Side-chain replacements in a nanobody against dissimilatory sulfite reductase subunit gamma

The target is sulfite reductase, dissimilatory-type subunit gamma: MATRTIAGKTVQVNDEGFMTNAAEWTREMAPELAQGEGIAELTPAHWKVIDFCRESASNLDGKSPTLRQITTGTGISTKELFALFPKGPAKKVAKISGLGKPEGCV

The starting nanobody, numbered sequentially rather than by an antibody scheme: QLQLVESGGGLVQAGGSLRLSCTASGSTFAMGWFRQGPGKEREFVAYILTKSGTTYYADSVKGRFTISRDNAKNTLYLQMNSLKSEDTAVYYCAAVYYSNGDISQVWGKGTRVTVSS

Folding the sequences together gives this model.
């Protein structure tokens, strides 16, 4: 367990870099978290994914949805998700959204 | 399985308005409208997150269509203004919901909208 300062607020993160208390996340944190994942700008397509993941996480025990759950929930294809969030979209979305690691993700 | 019942389609002259409705039999994470015009693939129209109420629109309908929800009635609406002939399509309601430990998707049977010149 460690702390980070994001958008001027102190939050708890685990050793893999996931926030451990989803209630600490604010929308203003997302651009800074995204830059840490190599994403310079959050477009409306990025926000559709982030907002869906935040909306659904209460039914997933605070974990972010898997890649398949994101495609089902947003209608955004796997190919487009990799374009939006290169190199591991499900993990990157979880970190940017301030949610736990997706089920079955290593 | 979650059930979706659409209504409100019909014939309308260009420049006119229609309001589509879709009632879901239970709770959803998100709902949306898609459409399929003659000889075209199904395309996204509008999407709303159930809890936050955040909305997303296709560029072709921005400023003319408004998606909304009555959460107490589990009813999704699409207000379609300034209708054009290219809006002619079968409009499908879709919903995303939690079922059997997973996130599932369901589609309505569709409602036909015809815009005449």
């Amino acid at each position: 367990m460690a702390t980070r300062t994001i958008a001027g607020k102190t939050v708890q993160v685990n050793d893999e870099g996931f926030m451990t208390n989803a209630a600490e996340w604010t929308r203003e944190m997302a651009p800074e978290l995204a830059q840490g994942e190599g994403i310079a700008e959050l477009t409306p397509a990025h926000w559709k994914v982030i907002d869906f993941c935040r909306e659904s996480a209460s039914n997933l025990d605070g974990k972010s949805p898997t890649l398949r759950q994101i495609t089902t929930g947003t209608g955004i294809s796997t190919k487009e998700l990799f374009a939006l969030f290169p190199k591991g979209p499900a993990k990157k979305v979880a970190k940017i959204s301030g949610l736990g690691k997706p089920e079955g993700c290593v | 399985q979650l059930q979706l019942v659409e209504s409100g389609g019909g014939l309308v002259q260009a420049g006119g308005s229609l309001r589509l409705s879709c009632t879901a039999s239970g709770s959803t994470f998100a709902m949306g409208w898609f459409r399929q015009g003659p000889g075209k693939e199904r395309e996204f129209v509008a999407y709303i997150l159930t809890k936050s109420g955040t909305t997303y629109y296709a560029d072709s309908v921005k400023g003319r269509f408004t998606i909304s929800r009555d959460n107490a009635k589990n009813t999704l609406y699409l207000q379609m203004n300034s209708l054009k002939s290219e809006d002619t399509a079968v409009y499908y309601c879709a919903a995303v919901y939690y079922s059997n430990g997973d996130i599932s998707q369901v589609w309505g049977k569709g409602t036909r909208v015809t815009v005449s010149s």

All structures and binding effects here, however plausible, are computed rather than measured.

1. The T54R variant is set against the starting design, our first template, and its predicted binding is superior. Binder T54 only grazes target D51, whereas the longer arginine lies against target R27, and binder S52 gains a hydrogen bond to target E55. The added contact apparently outweighs the cost of bringing two positive charges together. T54R is carried forward.

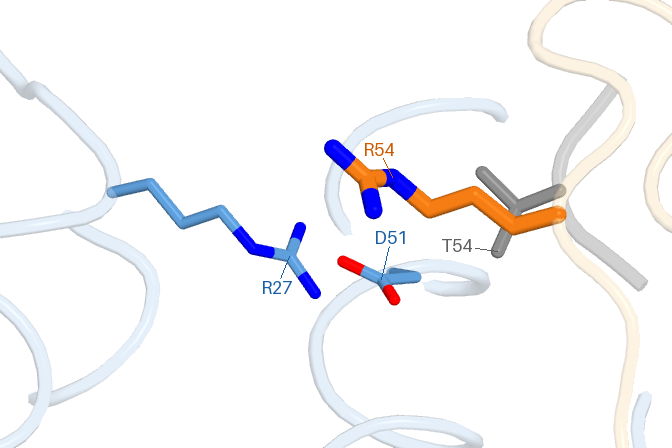
T54R beside target R27 and D51, with the old side chain gray, the new one orange and target residues blue. The close-ups each come from a single predicted structure, whose polar contacts are dashed; the description keeps to bonds found in a majority of the models.

2. Upon K51R+V96Y+Y98T, the complex is predicted to form far less readily than with the template. Binder R51 and Y96 add hydrogen bonds to target S58 and the T72 backbone, respectively, but T98 loses the bond to the target's N59 backbone. Binder Y47 also loses its hold on target G73, possibly because the bulky Y96 crowds that spot. The template stays.

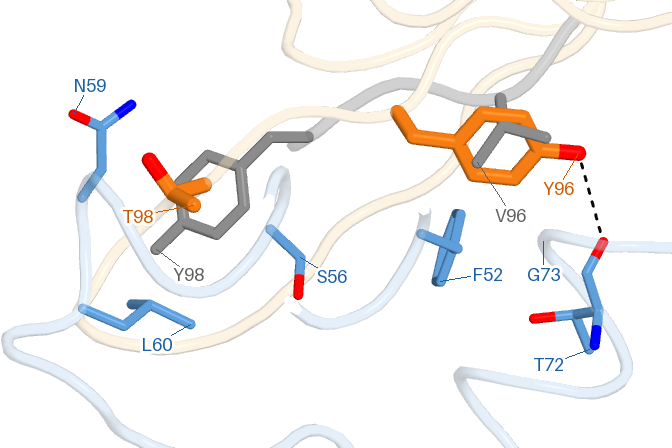
V96Y and Y98T among target F52, N59, L60, T72 and G73.

3. For R54W+I103T+S104Q, the computed result is a large loss of binding relative to the template. Binder W54 covers target R27 and D51, T103 trades target F52 for T72, and Q104 finds no lasting partner. Binder Y47 loses its packing against target G73 and T74, which may contribute, but no single replacement can be blamed. None is kept.

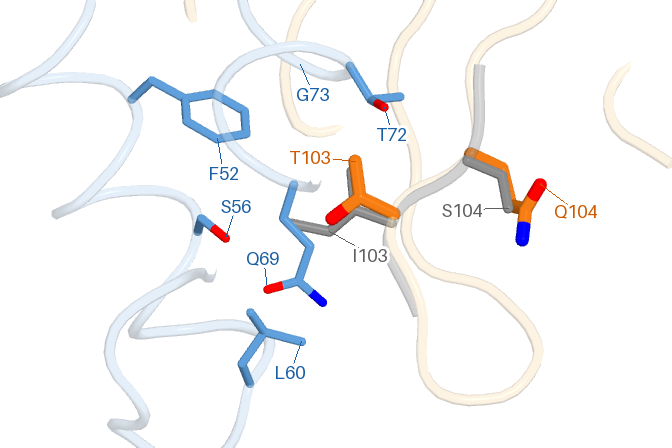
I103T and S104Q near target F52, Q69 and T72.

4. Consider F29H+Y56I+S104H. Relative to the template, predicted affinity is sharply lowered. Binder H29 gains a hydrogen bond to target S56, and H104 remains peripheral. Binder I56 still meets target K48 but gives up tyrosine's packing and hydrogen bond with target D51, a plausible cost, and binder Y47 again loses packing. The template is unchanged.

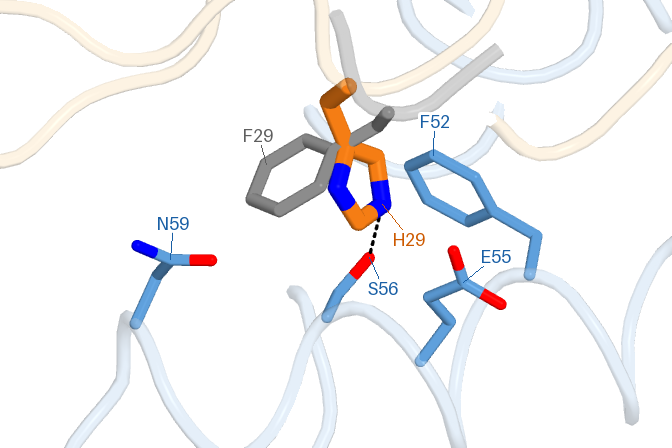
F29H with target F52, E55, S56 and N59.

5. Set against the template, R54K+Y98F shows superior modelled binding. Binder K54 remains near target R27 but now forms a salt bridge with target D51. Binder F98 gives up a hydrogen bond to the target's N59 backbone and spreads its ring across S56, N59 and L60. Either the charge pairing or the broader packing could explain the gain, and both replacements enter the template.

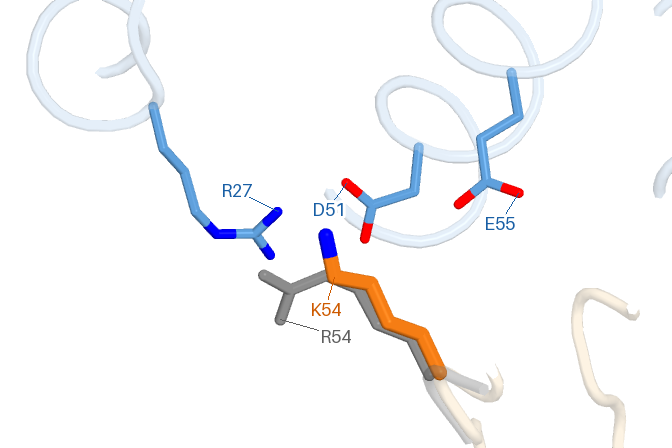
R54K with target R27, D51 and E55.

6. Upon Y47L+Y56F+S104F, the complex is expected to form less readily. Binder Y47 rests against target K48, G73 and T74 and hydrogen bonds to the G73 backbone, while the shorter leucine hardly reaches them. Binder F56 lacks the hydroxyl that bonds to target D51, and F104 makes no stable contact. Losing the tyrosines is the likely cost, and the template stands.

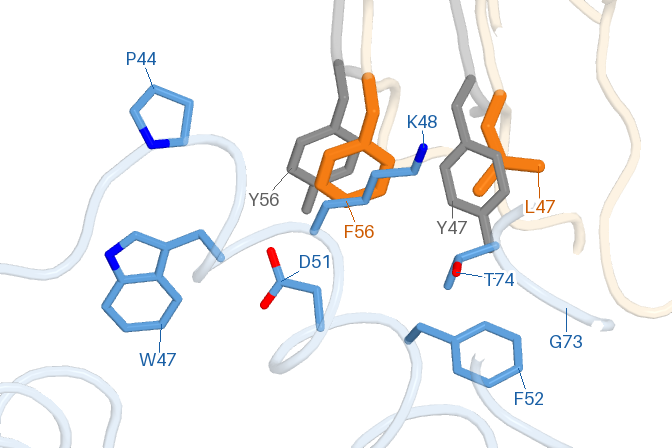
Y47L and Y56F facing target W47, K48, D51, G73 and T74.

7. For S52D, the predicted result is a loss of binding relative to the template. The side chain of binder S52 hydrogen bonds to target E55. Aspartate leaves only a backbone bond there and puts a negative charge near target D51 and E55, while binder K54 loses its salt bridge. Repulsion from this acidic patch is the natural inference, and serine stays.

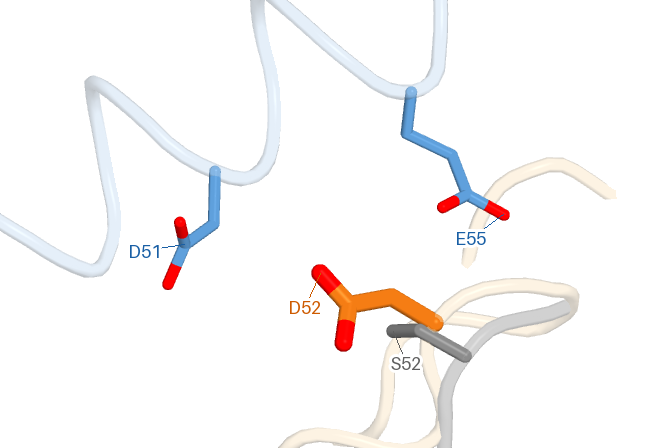
S52D next to target D51 and E55.

8. Consider F29L+K54Y+S104G. Relative to the template, computed affinity is raised. Binder Y54 gives up the salt bridge but still lies against target D51, and it hydrogen bonds to target R27 where lysine brought a like charge. Binder L29 keeps only target S56 from phenylalanine's contacts, and G104 stays marginal. The backbone of binder T50, K51 and S52 now bonds to target E55, suggesting a better seated loop. The credit cannot be divided, and all three replacements are carried forward.

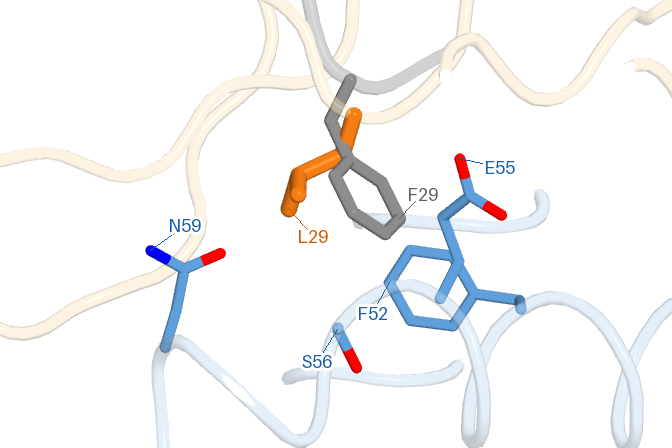
F29L with target F52, E55, S56 and N59.

9. The L29P+Y47F variant is set against the template, and its predicted binding is far inferior. Binder P29 leaves target S56 and only brushes E55. Binder F47 retains target K48 and T74 but, having no hydroxyl, loses the bond to the G73 backbone. That loss, proline's constraint on its loop, or both could be responsible. Neither replacement is kept.

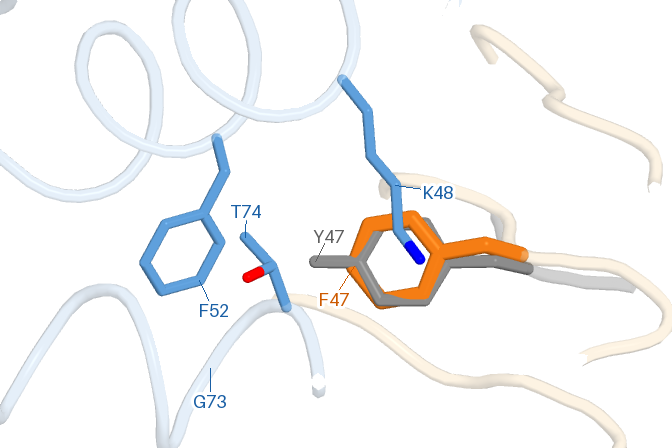
Y47F with target K48, F52, G73 and T74.

10. Upon L49M+Y56W+Q105T, the modelled complex forms far less readily. Binder M49 keeps leucine's partners, while T105 scarcely reaches target T72. Binder W56 picks up target P44 but loses D51 and its hydrogen bond, and binder Y47 loses packing against target G73 and T74. The larger indole may fit this site poorly. The template stays.

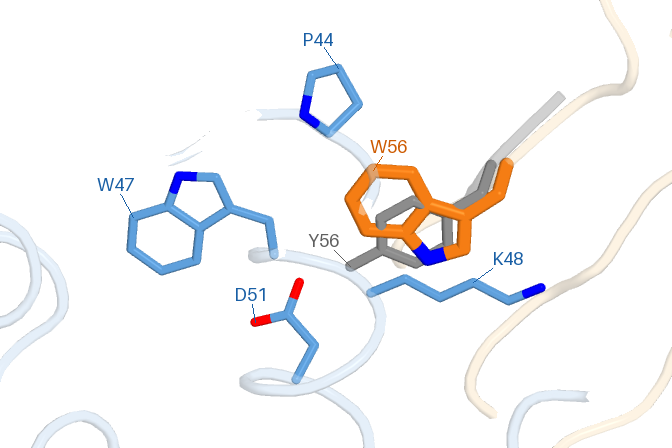
Y56W among target P44, W47, K48 and D51.

11. For Y54F+G104P, the expected result is a large loss of binding against the template. Binder F54 still lies against target R27 and D51 but cannot hydrogen bond to R27. Binder P104 is as peripheral as glycine, yet its neighbor Q105 loses target T72, so proline may be distorting the loop. The two effects cannot be separated, and both replacements are dropped.

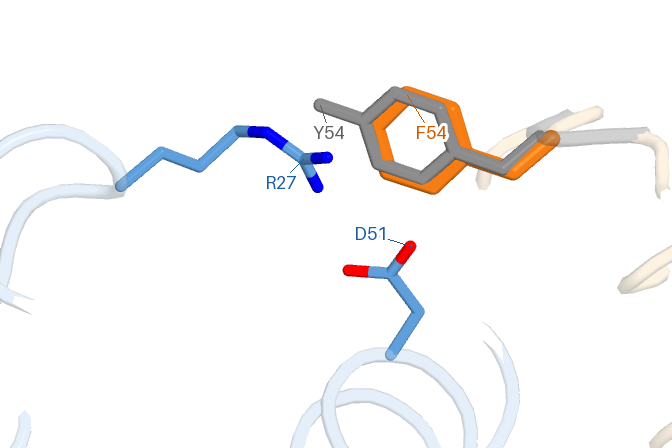
Y54F beside target R27 and D51.

12. Consider I103N+Q105N. Predicted affinity is neither appreciably raised nor lowered. Binder N103 loses isoleucine's contact with target F52 but hydrogen bonds to target R68 and the Q69 backbone. Binder N105 exchanges packing against target T72 for a bond to its backbone. Polar contacts seem to make up for the lost packing, and the template is retained.

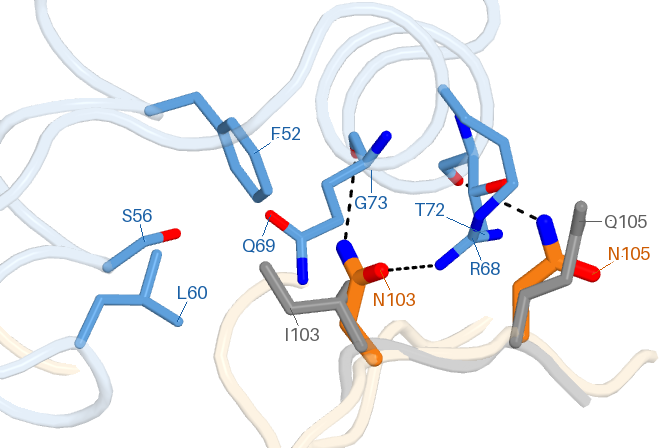
I103N and Q105N near target F52, R68, Q69 and T72.

13. Set against the template, L29W+L49Q shows far inferior computed binding. Binder W29 shifts from target S56 to F52 and E55. Binder Q49 offers a hydrogen bond to target E55 in place of leucine's packing across D51, F52 and E55, and the backbone bonds from binder residues 50 to 52 disappear. Either new side chain could be disturbing the arrangement around target E55, and neither is kept.

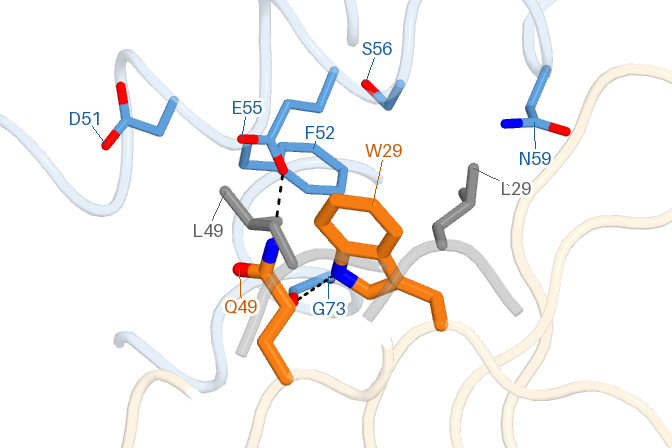
L29W and L49Q with target D51, F52, E55 and S56.

14. Upon L49K+T50R, the complex is predicted to form far less readily. In the template, binder L49 covers target D51, F52 and E55, and the T50 backbone bonds to E55. The variant cannot be placed reliably on the target, so no new contacts explain the result. Burying a lysine against target F52 is one possible cost. The template stands.

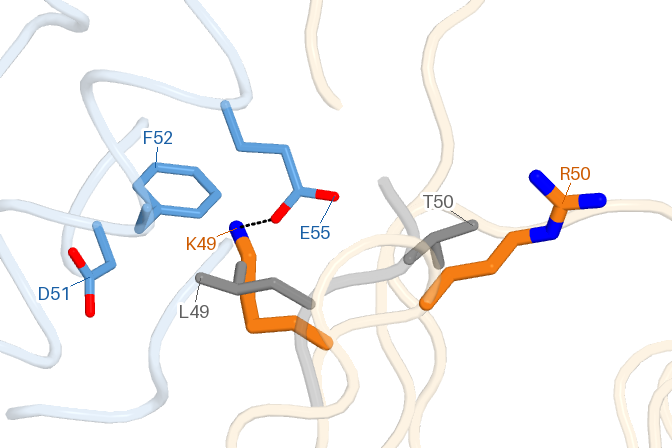
L49K and T50R with target D51, F52 and E55.

15. For Y47H+Y56W, the modelled result is a large loss of binding relative to the template. Binder H47 keeps target K48 but loses G73 and T74. Binder W56 touches target K48 and D51 without the hydrogen bond to D51. Other aromatic rings evidently do not reproduce the reach and hydroxyl placement of this tyrosine pair, which is retained.

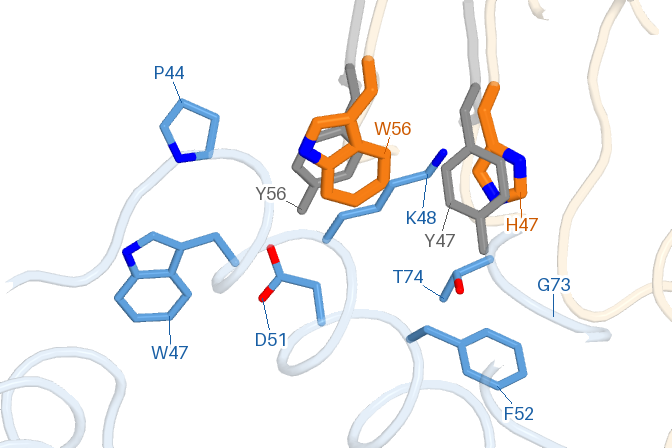
Y47H and Y56W facing target W47, K48, D51, G73 and T74.

16. Consider V96A. Relative to the template, expected affinity is about unchanged. Binder A96 keeps target G73 and loses F52, while binder Q105 gains a hydrogen bond to the target's T72 backbone. Valine's contact with F52 therefore looks dispensable, but with no gain the template keeps V96.

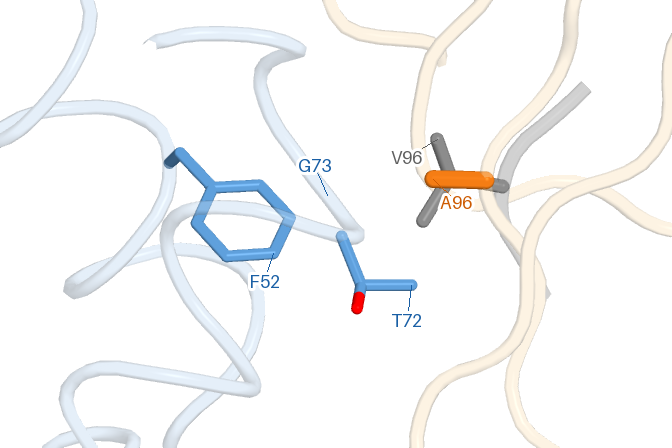
V96A near target F52, T72 and G73.

The best design overall is the template from trial 8, which differs from the start by F29L+T54Y+Y98F+S104G. Its predicted binding is far better than the start's, and its interface is modelled with confidence.

Its sequence is: QLQLVESGGGLVQAGGSLRLSCTASGSTLAMGWFRQGPGKEREFVAYILTKSGYTYYADSVKGRFTISRDNAKNTLYLQMNSLKSEDTAVYYCAAVYFSNGDIGQVWGKGTRVTVSS

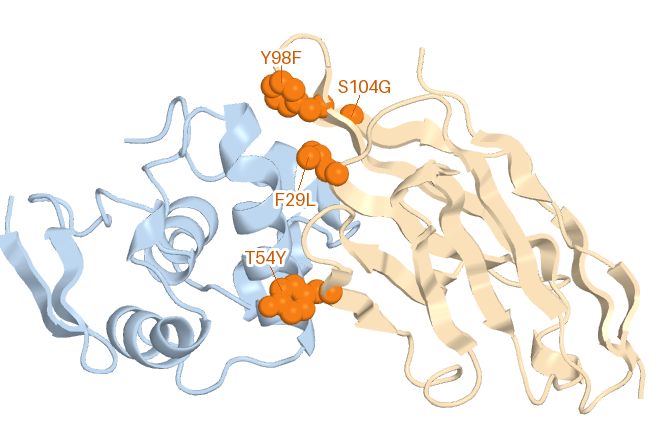
The whole final complex, with the target pale blue, the binder pale orange and side chains that differ from the start as orange spheres.

For this helical face of the target, the predictions favor tyrosine at binder positions 47, 54 and 56, where ring packing comes with hydrogen bonds to the target's G73 backbone, R27 and D51, respectively. They also favor a nonpolar leucine at binder position 49 against target F52, and a loop at 50 to 52 that bonds to target E55, with a small hydrogen-bond donor at 52. Binder D102 pairs with target R68, though it is never varied. Binder L29, F98 and G104 belong to the best combination without being tested alone, while position 96 tolerates alanine and positions 103 and 105 together accept asparagine.

The clearest thing to avoid is a negative charge at binder position 52. With less certainty, because the replacements come in groups, the predictions also disfavor losing the three tyrosines, placing polar or charged residues at 49, adding a bulky ring at 96, and putting proline at 29 or 104.